Engineer: The target is a DUF3299 domain-containing protein from a Saprospiraceae bacterium: MKIINNKFRYAVLALILFQVCSLKAQGDWELLSKVSFKKMMDENMGFEVDFPLFSKDLQSRENTLVELRGFIIPTDGYKNQQEFVFSQFPYKNCFFCGGAGPETVIEVHTLKPILYTSEKITLRGKLKLNRSDLNRLMFQLSNAEKIDP

The starting binder is a nanobody: DVQLVESGGGLVQPGGSLRLSCAASGFNFEFRAMGWFRQAPGKEREFIGAITGIRGNTYYAVSEKGRFTISRDNSKNTLYLQMNSLRPEDTAVYYCAALRRSIYPELPESYDYWGQGTLVTVSS

Here is the predicted structure of the unmutated complex.
Amino acid sequence: MKIINNKFRYAVLALILFQVCSLKAQGDWELLSKVSFKKMMDENMGFEVDFPLFSKDLQSRENTLVELRGFIIPTDGYKNQQEFVFSQFPYKNCFFCGGAGPETVIEVHTLKPILYTSEKITLRGKLKLNRSDLNRLMFQLSNAEKIDP
Amino acid sequence: DVQLVESGGGLVQPGGSLRLSCAASGFNFEFRAMGWFRQAPGKEREFIGAITGIRGNTYYAVSEKGRFTISRDNSKNTLYLQMNSLRPEDTAVYYCAALRRSIYPELPESYDYWGQGTLVTVSS
């Protein structure tokens, strides 16, 4: 009885651990976290800004498909259903609310309108790295589509 | 329609204090980081500081001297700038603005909505 219960417990624990490891609930956010920052003088504005330095791993994924599981952030009332901010964390903990760093948000440009939801969703699209436009986020997801479970 | 309306400007003597308000409408104020800028006559628009949405974390210009405090009341859709120990060189039109999609709150181009401004004059 003891031996049978222990084997069953380990099998259940292994299934739980395997499922947690296999889910990749955050998608490719870990890839996006492979960014560092360098302070540089902005010659147009005359002050220092933090410029992103994209890792080799991150650069190698530029223009490839990535999947991200996260939340729509309705910063402008979600008036454009094809262009919005998408966050690794819910709106209360997102970058613009002060809960997380800039590597946790991405600009999304979709192929089709996506209805607003406060639930966690999965998006797939082409990763773009923004090196030069200081008026945009450092990551963009182009030709994005919602992936149903 | 988005609207940002600054108020609370006026004439003040050196060493005085003013509290500016920015009433916001037409967008999801609590999800938007907000900024304060100022522009003296003949000068470029100068960043003062920014504040994040729900958590209200503040970030001030590198040249910030500790005299200014940014706060917000999300229940009133209102942004504030408390200015203390005012000096004649603080004379400017003060603007509030809503941050769009940038990690650079110091840049005016990062903001998609602007108020009309409120004049602060610091004069002996």
């Amino acid at each position: 009885m003891k031996i049978i219960n222990n084997k069953f417990r380990y099998a259940v624990l292994a299934l739980i651990l395997f499922q947690v490891c296999s889910l990749k609930a955050q998608g490719d956010w870990e890839l996006l976290s492979k960014v560092s920052f360098k302070k540089m003088m902005d010659e147009n504005m005359g002050f220092e800004v933090d410029f992103p330095l994209f890792s080799k791993d991150l650069q190698s994924r530029e223009n490839t498909l990535v999947e991200l599981r996260g939340f729509i952030i309705p910063t402008d009332g979600y008036k454009n259903q094809q262009e919005f901010v998408f966050s690794q964390f819910p709106y209360k903990n997102c970058f613009f609310c002060g809960g997380a760093g800039p590597e946790t948000v991405i600009e999304v440009h979709t192929l089709k309108p996506i209805l607003y939801t406060s639930e966690k969703i999965t998006l797939r699209g082409k990763l773009k790295l923004n090196r030069s436009d200081l008026n945009r986020l450092m990551f963009q997801l182009s030709n994005a589509e919602k992936i149903d479970p | 329609d988005v609207q940002l309306v600054e108020s609370g400007g006026g004439l003040v003597q050196p060493g005085g204090s003013l509290r500016l308000s920015c009433a916001a409408s037409g967008f999801n104020f609590e999800f938007r980081a907000m900024g304060w800028f100022r522009q003296a006559p003949g000068k470029e628009r100068e960043f003062i500081g920014a504040i994040t949405g729900i958590r209200g974390n503040t970030y001030y210009a590198v040249s910030e001297k500790g005299r200014f405090t940014i706060s917000r009341d999300n229940s009133k859709n209102t942004l504030y700038l408390q200015m203390n120990s005012l000096r004649p060189e603080d004379t400017a039109v003060y603007y509030c603005a809503a941050l769009r999609r940038s990690i650079y709150p110091e840049l005016p181009e990062s903001y998609d909505y602007w108020g009309q401004g409120t004049l602060v004059t610091v004069s002996s």

Where do they meet?

Analyst: Every structure and binding outcome here comes from computation rather than experiment. Numbering runs sequentially along each chain, with no antibody scheme. The binder's CDR1 loop lies against target Pro74, Thr75 and Tyr91, while CDR2 follows the target from Tyr91 to Gly99. CDR3 reaches target strand residues Glu83 to Val85 and Glu107, the loop around Leu134, and nonpolar side chains including Phe47, Val49 and Phe95.

Engineer: In CDR1, Ala33 only grazes target Phe96. Does Ala33Ile render the binder less effective?

Analyst: No, it is predicted to be more effective, and this variant becomes the template for further replacements. Isoleucine rests against target Phe95 and Phe96, probably filling nonpolar space that alanine leaves open.

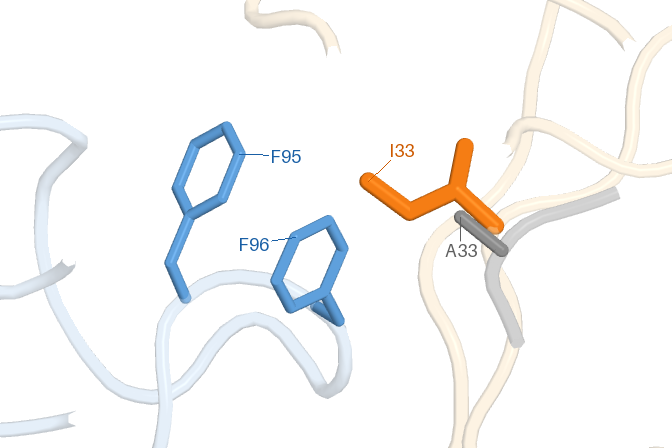
Ala33Ile beside target Phe95 and Phe96, with the old side chain gray, the new one orange and target residues blue. Dashes in these pictures mark polar contacts in a single prediction; the text follows the consensus of the predictions, so the two can differ.

Engineer: Tyr104 in CDR3 lies against target Val49 and Leu134. Is binding diminished in the Tyr104Asp variant?

Analyst: Yes, predicted binding is greatly diminished. No reliable bound arrangement emerges, but a short, charged side chain plausibly suits that greasy patch poorly.

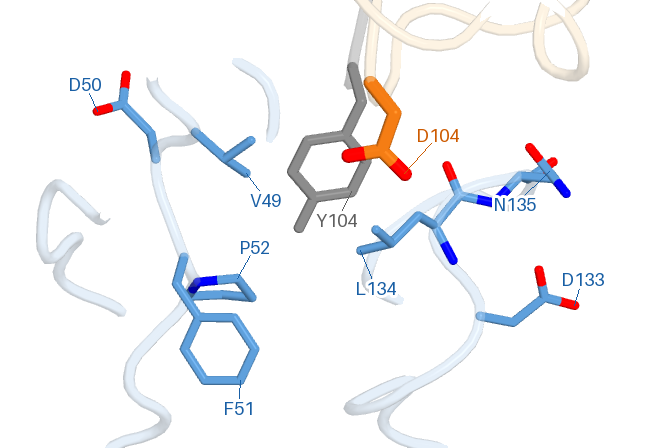
Tyr104Asp laid onto the template's pose, near target Val49, Asp50 and Leu134.

Engineer: Binder Ile33 and Tyr104 have those nonpolar partners, while Arg101 in CDR3 touches target Phe84 and Val85 and forms salt bridges with Asp76 and Glu107. So if I introduce Ile33Thr + Arg101Leu + Tyr104Leu, does binding go down?

Analyst: Yes, it is predicted to drop sharply, with no dependable placement of the binder. Lost charge pairing and reduced nonpolar coverage could both contribute, but no replacement can be singled out.

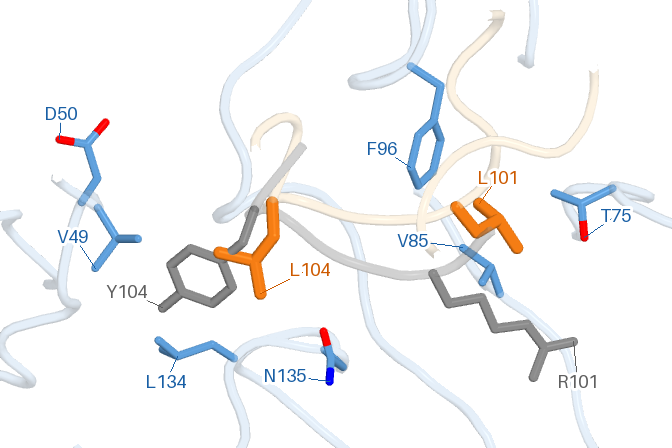
Arg101Leu + Tyr104Leu with target Val49, Val85, Phe96 and Leu134.

Engineer: Ile103 in CDR3 nestles among target Phe95, Pro102 and Met138. Suppose Ile103Leu were introduced. What would happen to binding?

Analyst: It would be expected to weaken. Leucine meets the same residues, so the contacts leave this unexplained. Isoleucine's branching may simply fit better.

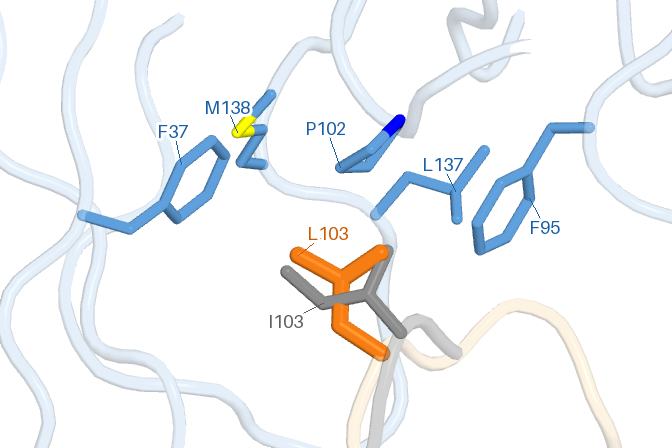
Ile103Leu among target Phe95, Pro102 and Met138.

Engineer: Binder Arg101 still pairs with target Asp76 and Glu107. Tell me whether Arg101Phe affects binding.

Analyst: It seems to: predicted binding improves, and this becomes the template. The salt bridges go, but the ring lies across target Glu83, Phe84, Val85 and Glu107, and the backbone hydrogen-bonds to those of target Arg136 and Leu137. Despite its acidic residues, this surface apparently favors broad packing over charge pairing.

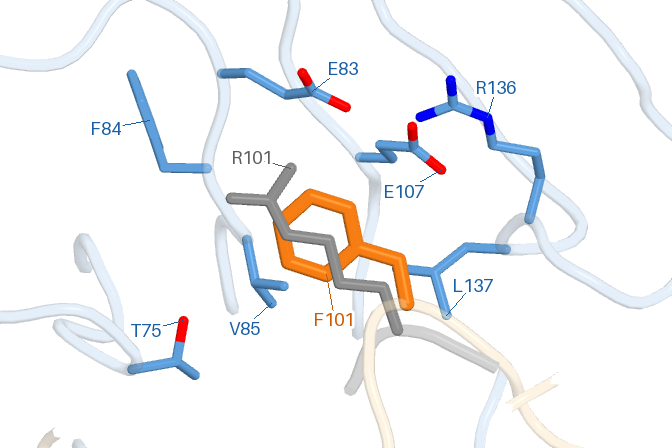
Arg101Phe against target Glu83, Phe84, Val85 and Glu107.

Engineer: Gly53 in CDR2 shares a backbone hydrogen bond with target Phe96. Does Gly53Leu make the binder less effective?

Analyst: Yes, far less effective in the prediction. Leucine keeps the bond and adds packing against target Phe96 and Cys97, but binder Asn28 and Phe31 lose contacts. The extra bulk probably displaces neighboring CDR1.

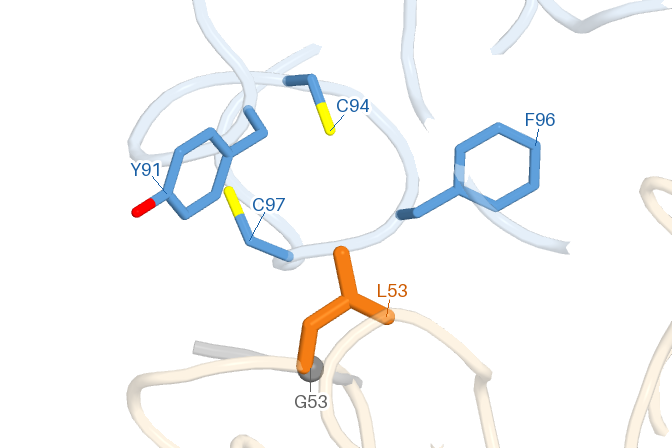
Gly53Leu near target Tyr91, Phe96 and Cys97.

Engineer: Binder Phe101 covers target Glu83 to Val85 and Glu107. Is binding diminished in the Phe101Leu variant?

Analyst: Yes, modelled binding is diminished. Leucine retains only the packing with target Glu107 and the backbone bond to Leu137, suggesting it cannot span the surface the ring covers.

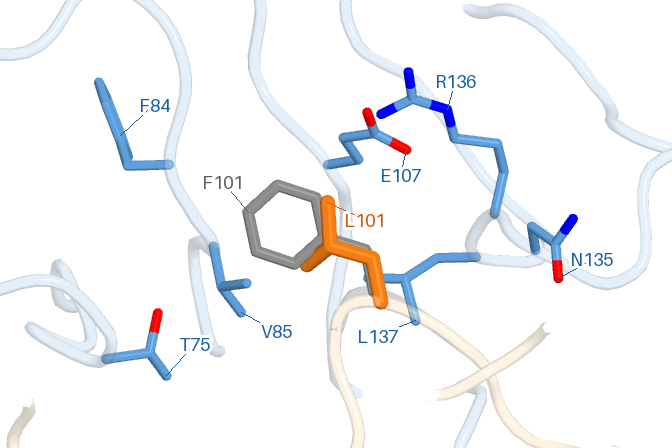
Phe101Leu beside target Phe84, Val85, Glu107 and Leu137.

Engineer: Binder Ile103 now touches target Phe95 and Pro102. So if I introduce Ile103Phe, does binding go down?

Analyst: Yes, computed binding drops steeply. The ring keeps those partners and also reaches target Val105, Leu137 and Met138. Added contacts don't explain a loss, though the pocket may be too tight for a ring.

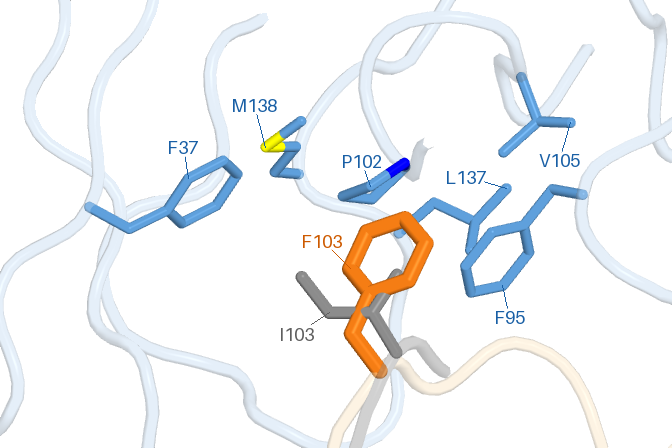
Ile103Phe among target Phe95, Pro102, Val105, Leu137 and Met138.

Engineer: In CDR3, Arg100 pairs with target Glu83, and Glu106 touches target Phe47. Binder Tyr104 meets target Val49 and Leu134 and hydrogen-bonds to the Asp50 backbone. Suppose Arg100Ser + Tyr104Phe + Glu106Leu were introduced. What would happen?

Analyst: Predicted binding would weaken greatly. Binder Ser100 loses the salt bridge, Phe104 trades target Val49 and Asp50 for Phe51 and Pro52, and binder Leu106 stays on target Phe47. Lost polar anchoring may matter, but the effects are entangled.

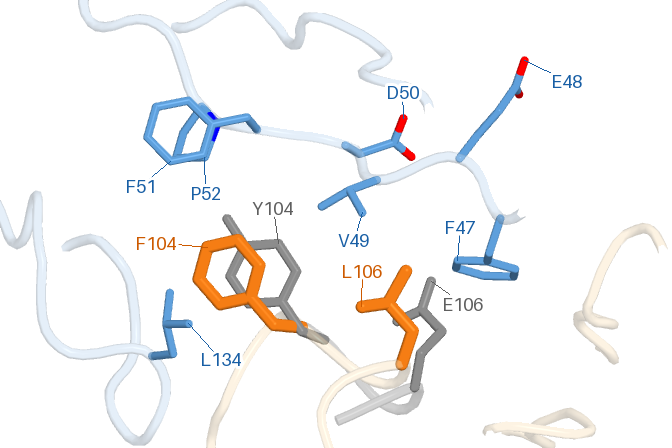
Tyr104Phe + Glu106Leu near target Phe47, Phe51, Pro52 and Leu134.

Engineer: With binder Tyr104 still on target Val49, Asp50 and Leu134, tell me whether Tyr104Asn affects binding.

Analyst: It seems to: modelled binding weakens severely. Asparagine keeps the hydrogen bond to the target's Asp50 backbone but loses the nonpolar contacts, suggesting that this bond cannot stand in for the ring.

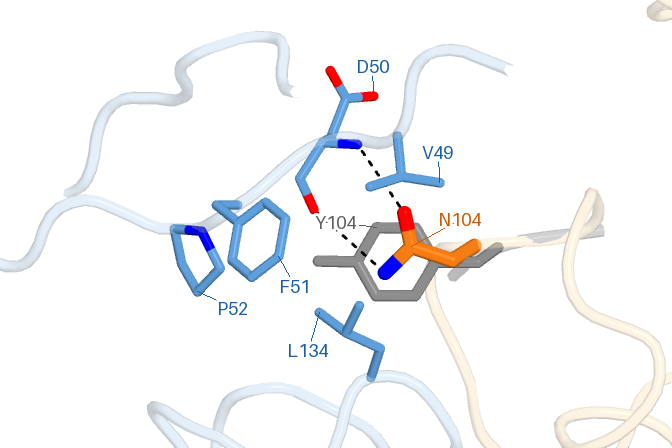
Tyr104Asn beside target Val49, Asp50 and Leu134.

Engineer: Binder Arg100 pairs with target Glu83 but sits near target Arg136, another positive charge. Does Arg100Lys render the binder less effective?

Analyst: No, it is predicted to be about equally effective, and the template keeps arginine. Lysine remains near target Arg136 without the salt bridge, so that bridge probably contributes little.

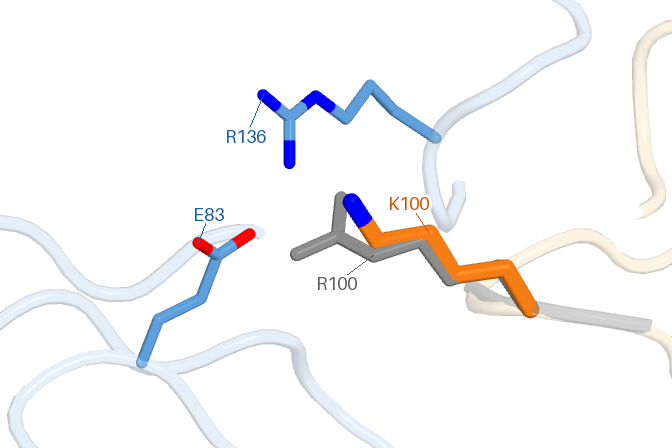
Arg100Lys with target Glu83 and Arg136.

Engineer: Thr52 in CDR2 touches target Gly98, binder Phe101 covers the strand surface, and binder Ile103 meets target Phe95 and Pro102. Is binding diminished in the Thr52Asn + Phe101Arg + Ile103Leu variant?

Analyst: Yes, heavily diminished in the prediction, with no trustworthy complex to inspect. Arginine at 101 and leucine at 103 each fare worse in single comparisons, so both plausibly contribute. The effect of Thr52Asn is unknown.

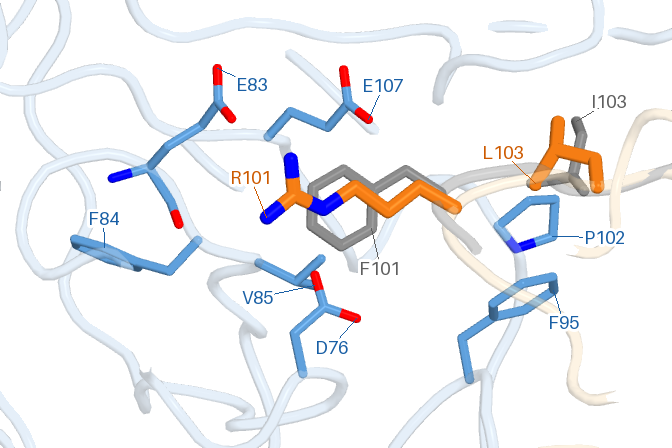
Phe101Arg + Ile103Leu near target Glu83, Val85, Phe95 and Pro102.

Engineer: Binder Thr52 touches just target Gly98. So if I introduce Thr52His, does binding go down?

Analyst: No, computed binding holds roughly steady, and threonine stays. Histidine additionally reaches target Phe96 and Cys97, so there appears to be room, but little to gain.

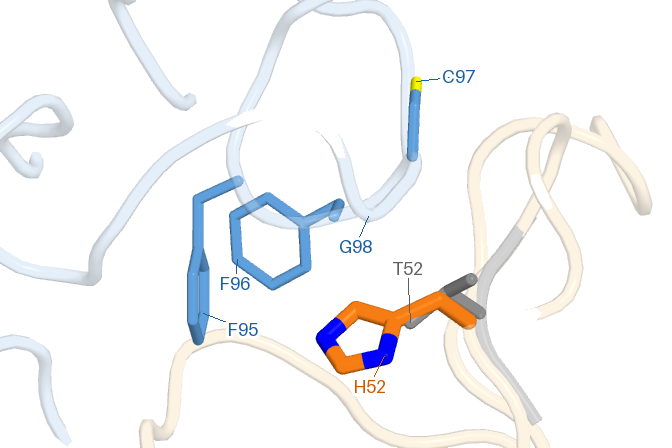
Thr52His beside target Phe96, Cys97 and Gly98.

Engineer: Arg32 in CDR1 touches target Thr75 and pairs with Asp76. In CDR3, Glu106 meets target Phe47, and Ser110 hydrogen-bonds to target Leu134 and Asn135. Suppose Arg32Lys + Glu106Ala + Ser110Ala were introduced. What would happen to binding?

Analyst: It would be expected to improve, making this the template. Binder Lys32 and Ala106 keep their predecessors' contacts, while Ala110 gives up the hydrogen bonds. Elsewhere, binder Arg100 gains a salt bridge to target Asp76, and binder Leu107 trades target Met45 for Val49. CDR3 may settle more favorably, though no single replacement can take the credit.

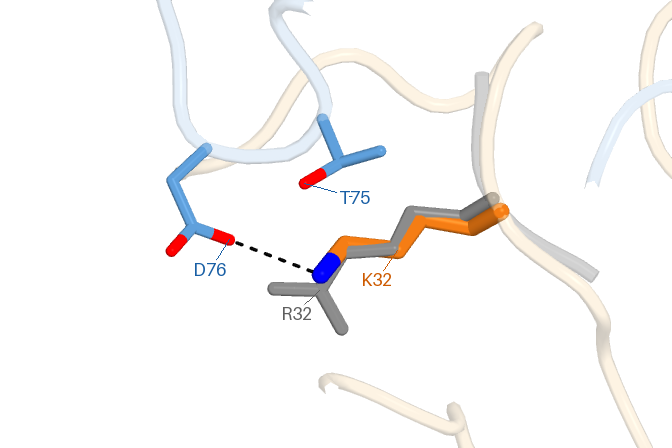
Arg32Lys with target Thr75 and Asp76.

Engineer: Arg55 in CDR2 hydrogen-bonds to target Asn93 and lies along Cys97 to Gly99. In CDR3, Phe101 covers the strands and Asp112 brushes target Asn135. Tell me whether Arg55Gly + Phe101Met + Asp112Ser affects binding.

Analyst: It seems to: predicted binding weakens. Binder Met101 preserves most of the ring's contacts and Ser112 hydrogen-bonds to target Asn135, but binder Gly55 only skims target Cys97. Losing arginine's grip is a plausible cause, though it isn't isolated.

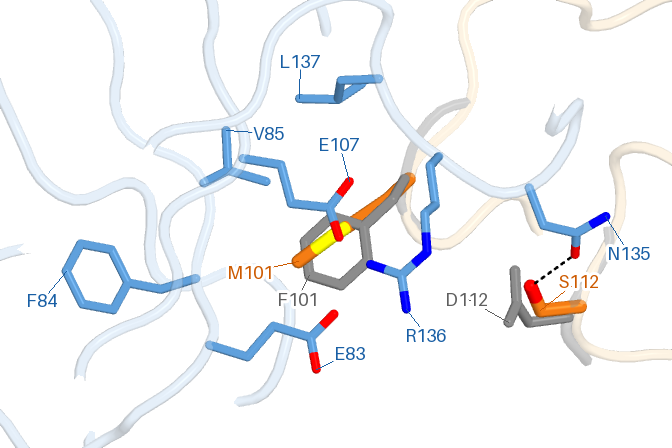
Phe101Met + Asp112Ser near target Phe84, Val85, Glu107 and Asn135.

Engineer: Which variant ranks highest overall?

Analyst: The one carrying Arg32Lys + Ala33Ile + Arg101Phe + Glu106Ala + Ser110Ala, predicted to bind far better than the start, with a confidently modelled interface: DVQLVESGGGLVQPGGSLRLSCAASGFNFEFKIMGWFRQAPGKEREFIGAITGIRGNTYYAVSEKGRFTISRDNSKNTLYLQMNSLRPEDTAVYYCAALRFSIYPALPEAYDYWGQGTLVTVSS

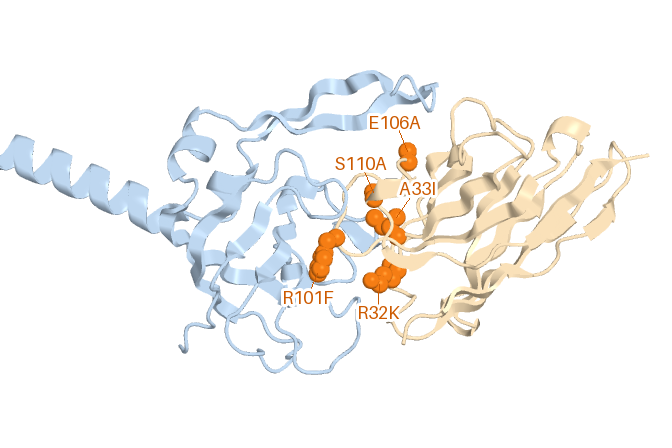
The final complex, with the target pale blue, the binder pale orange and side chains that differ from the start as orange spheres.

Engineer: What does this target want from a binder?

Analyst: The predictions favor closely fitted nonpolar packing: binder Ile33 against target Phe95 and Phe96, phenylalanine at 101 across the target's strands, isoleucine at 103 beside target Pro102, and tyrosine at 104 over target Val49 and Leu134. They also favor glycine at binder position 53 and, less certainly, arginine at 55. Histidine at 52 and lysine at 100 appear tolerated. They argue against bulk at 53, leucine at 101, leucine or phenylalanine at 103, and small polar side chains at 104.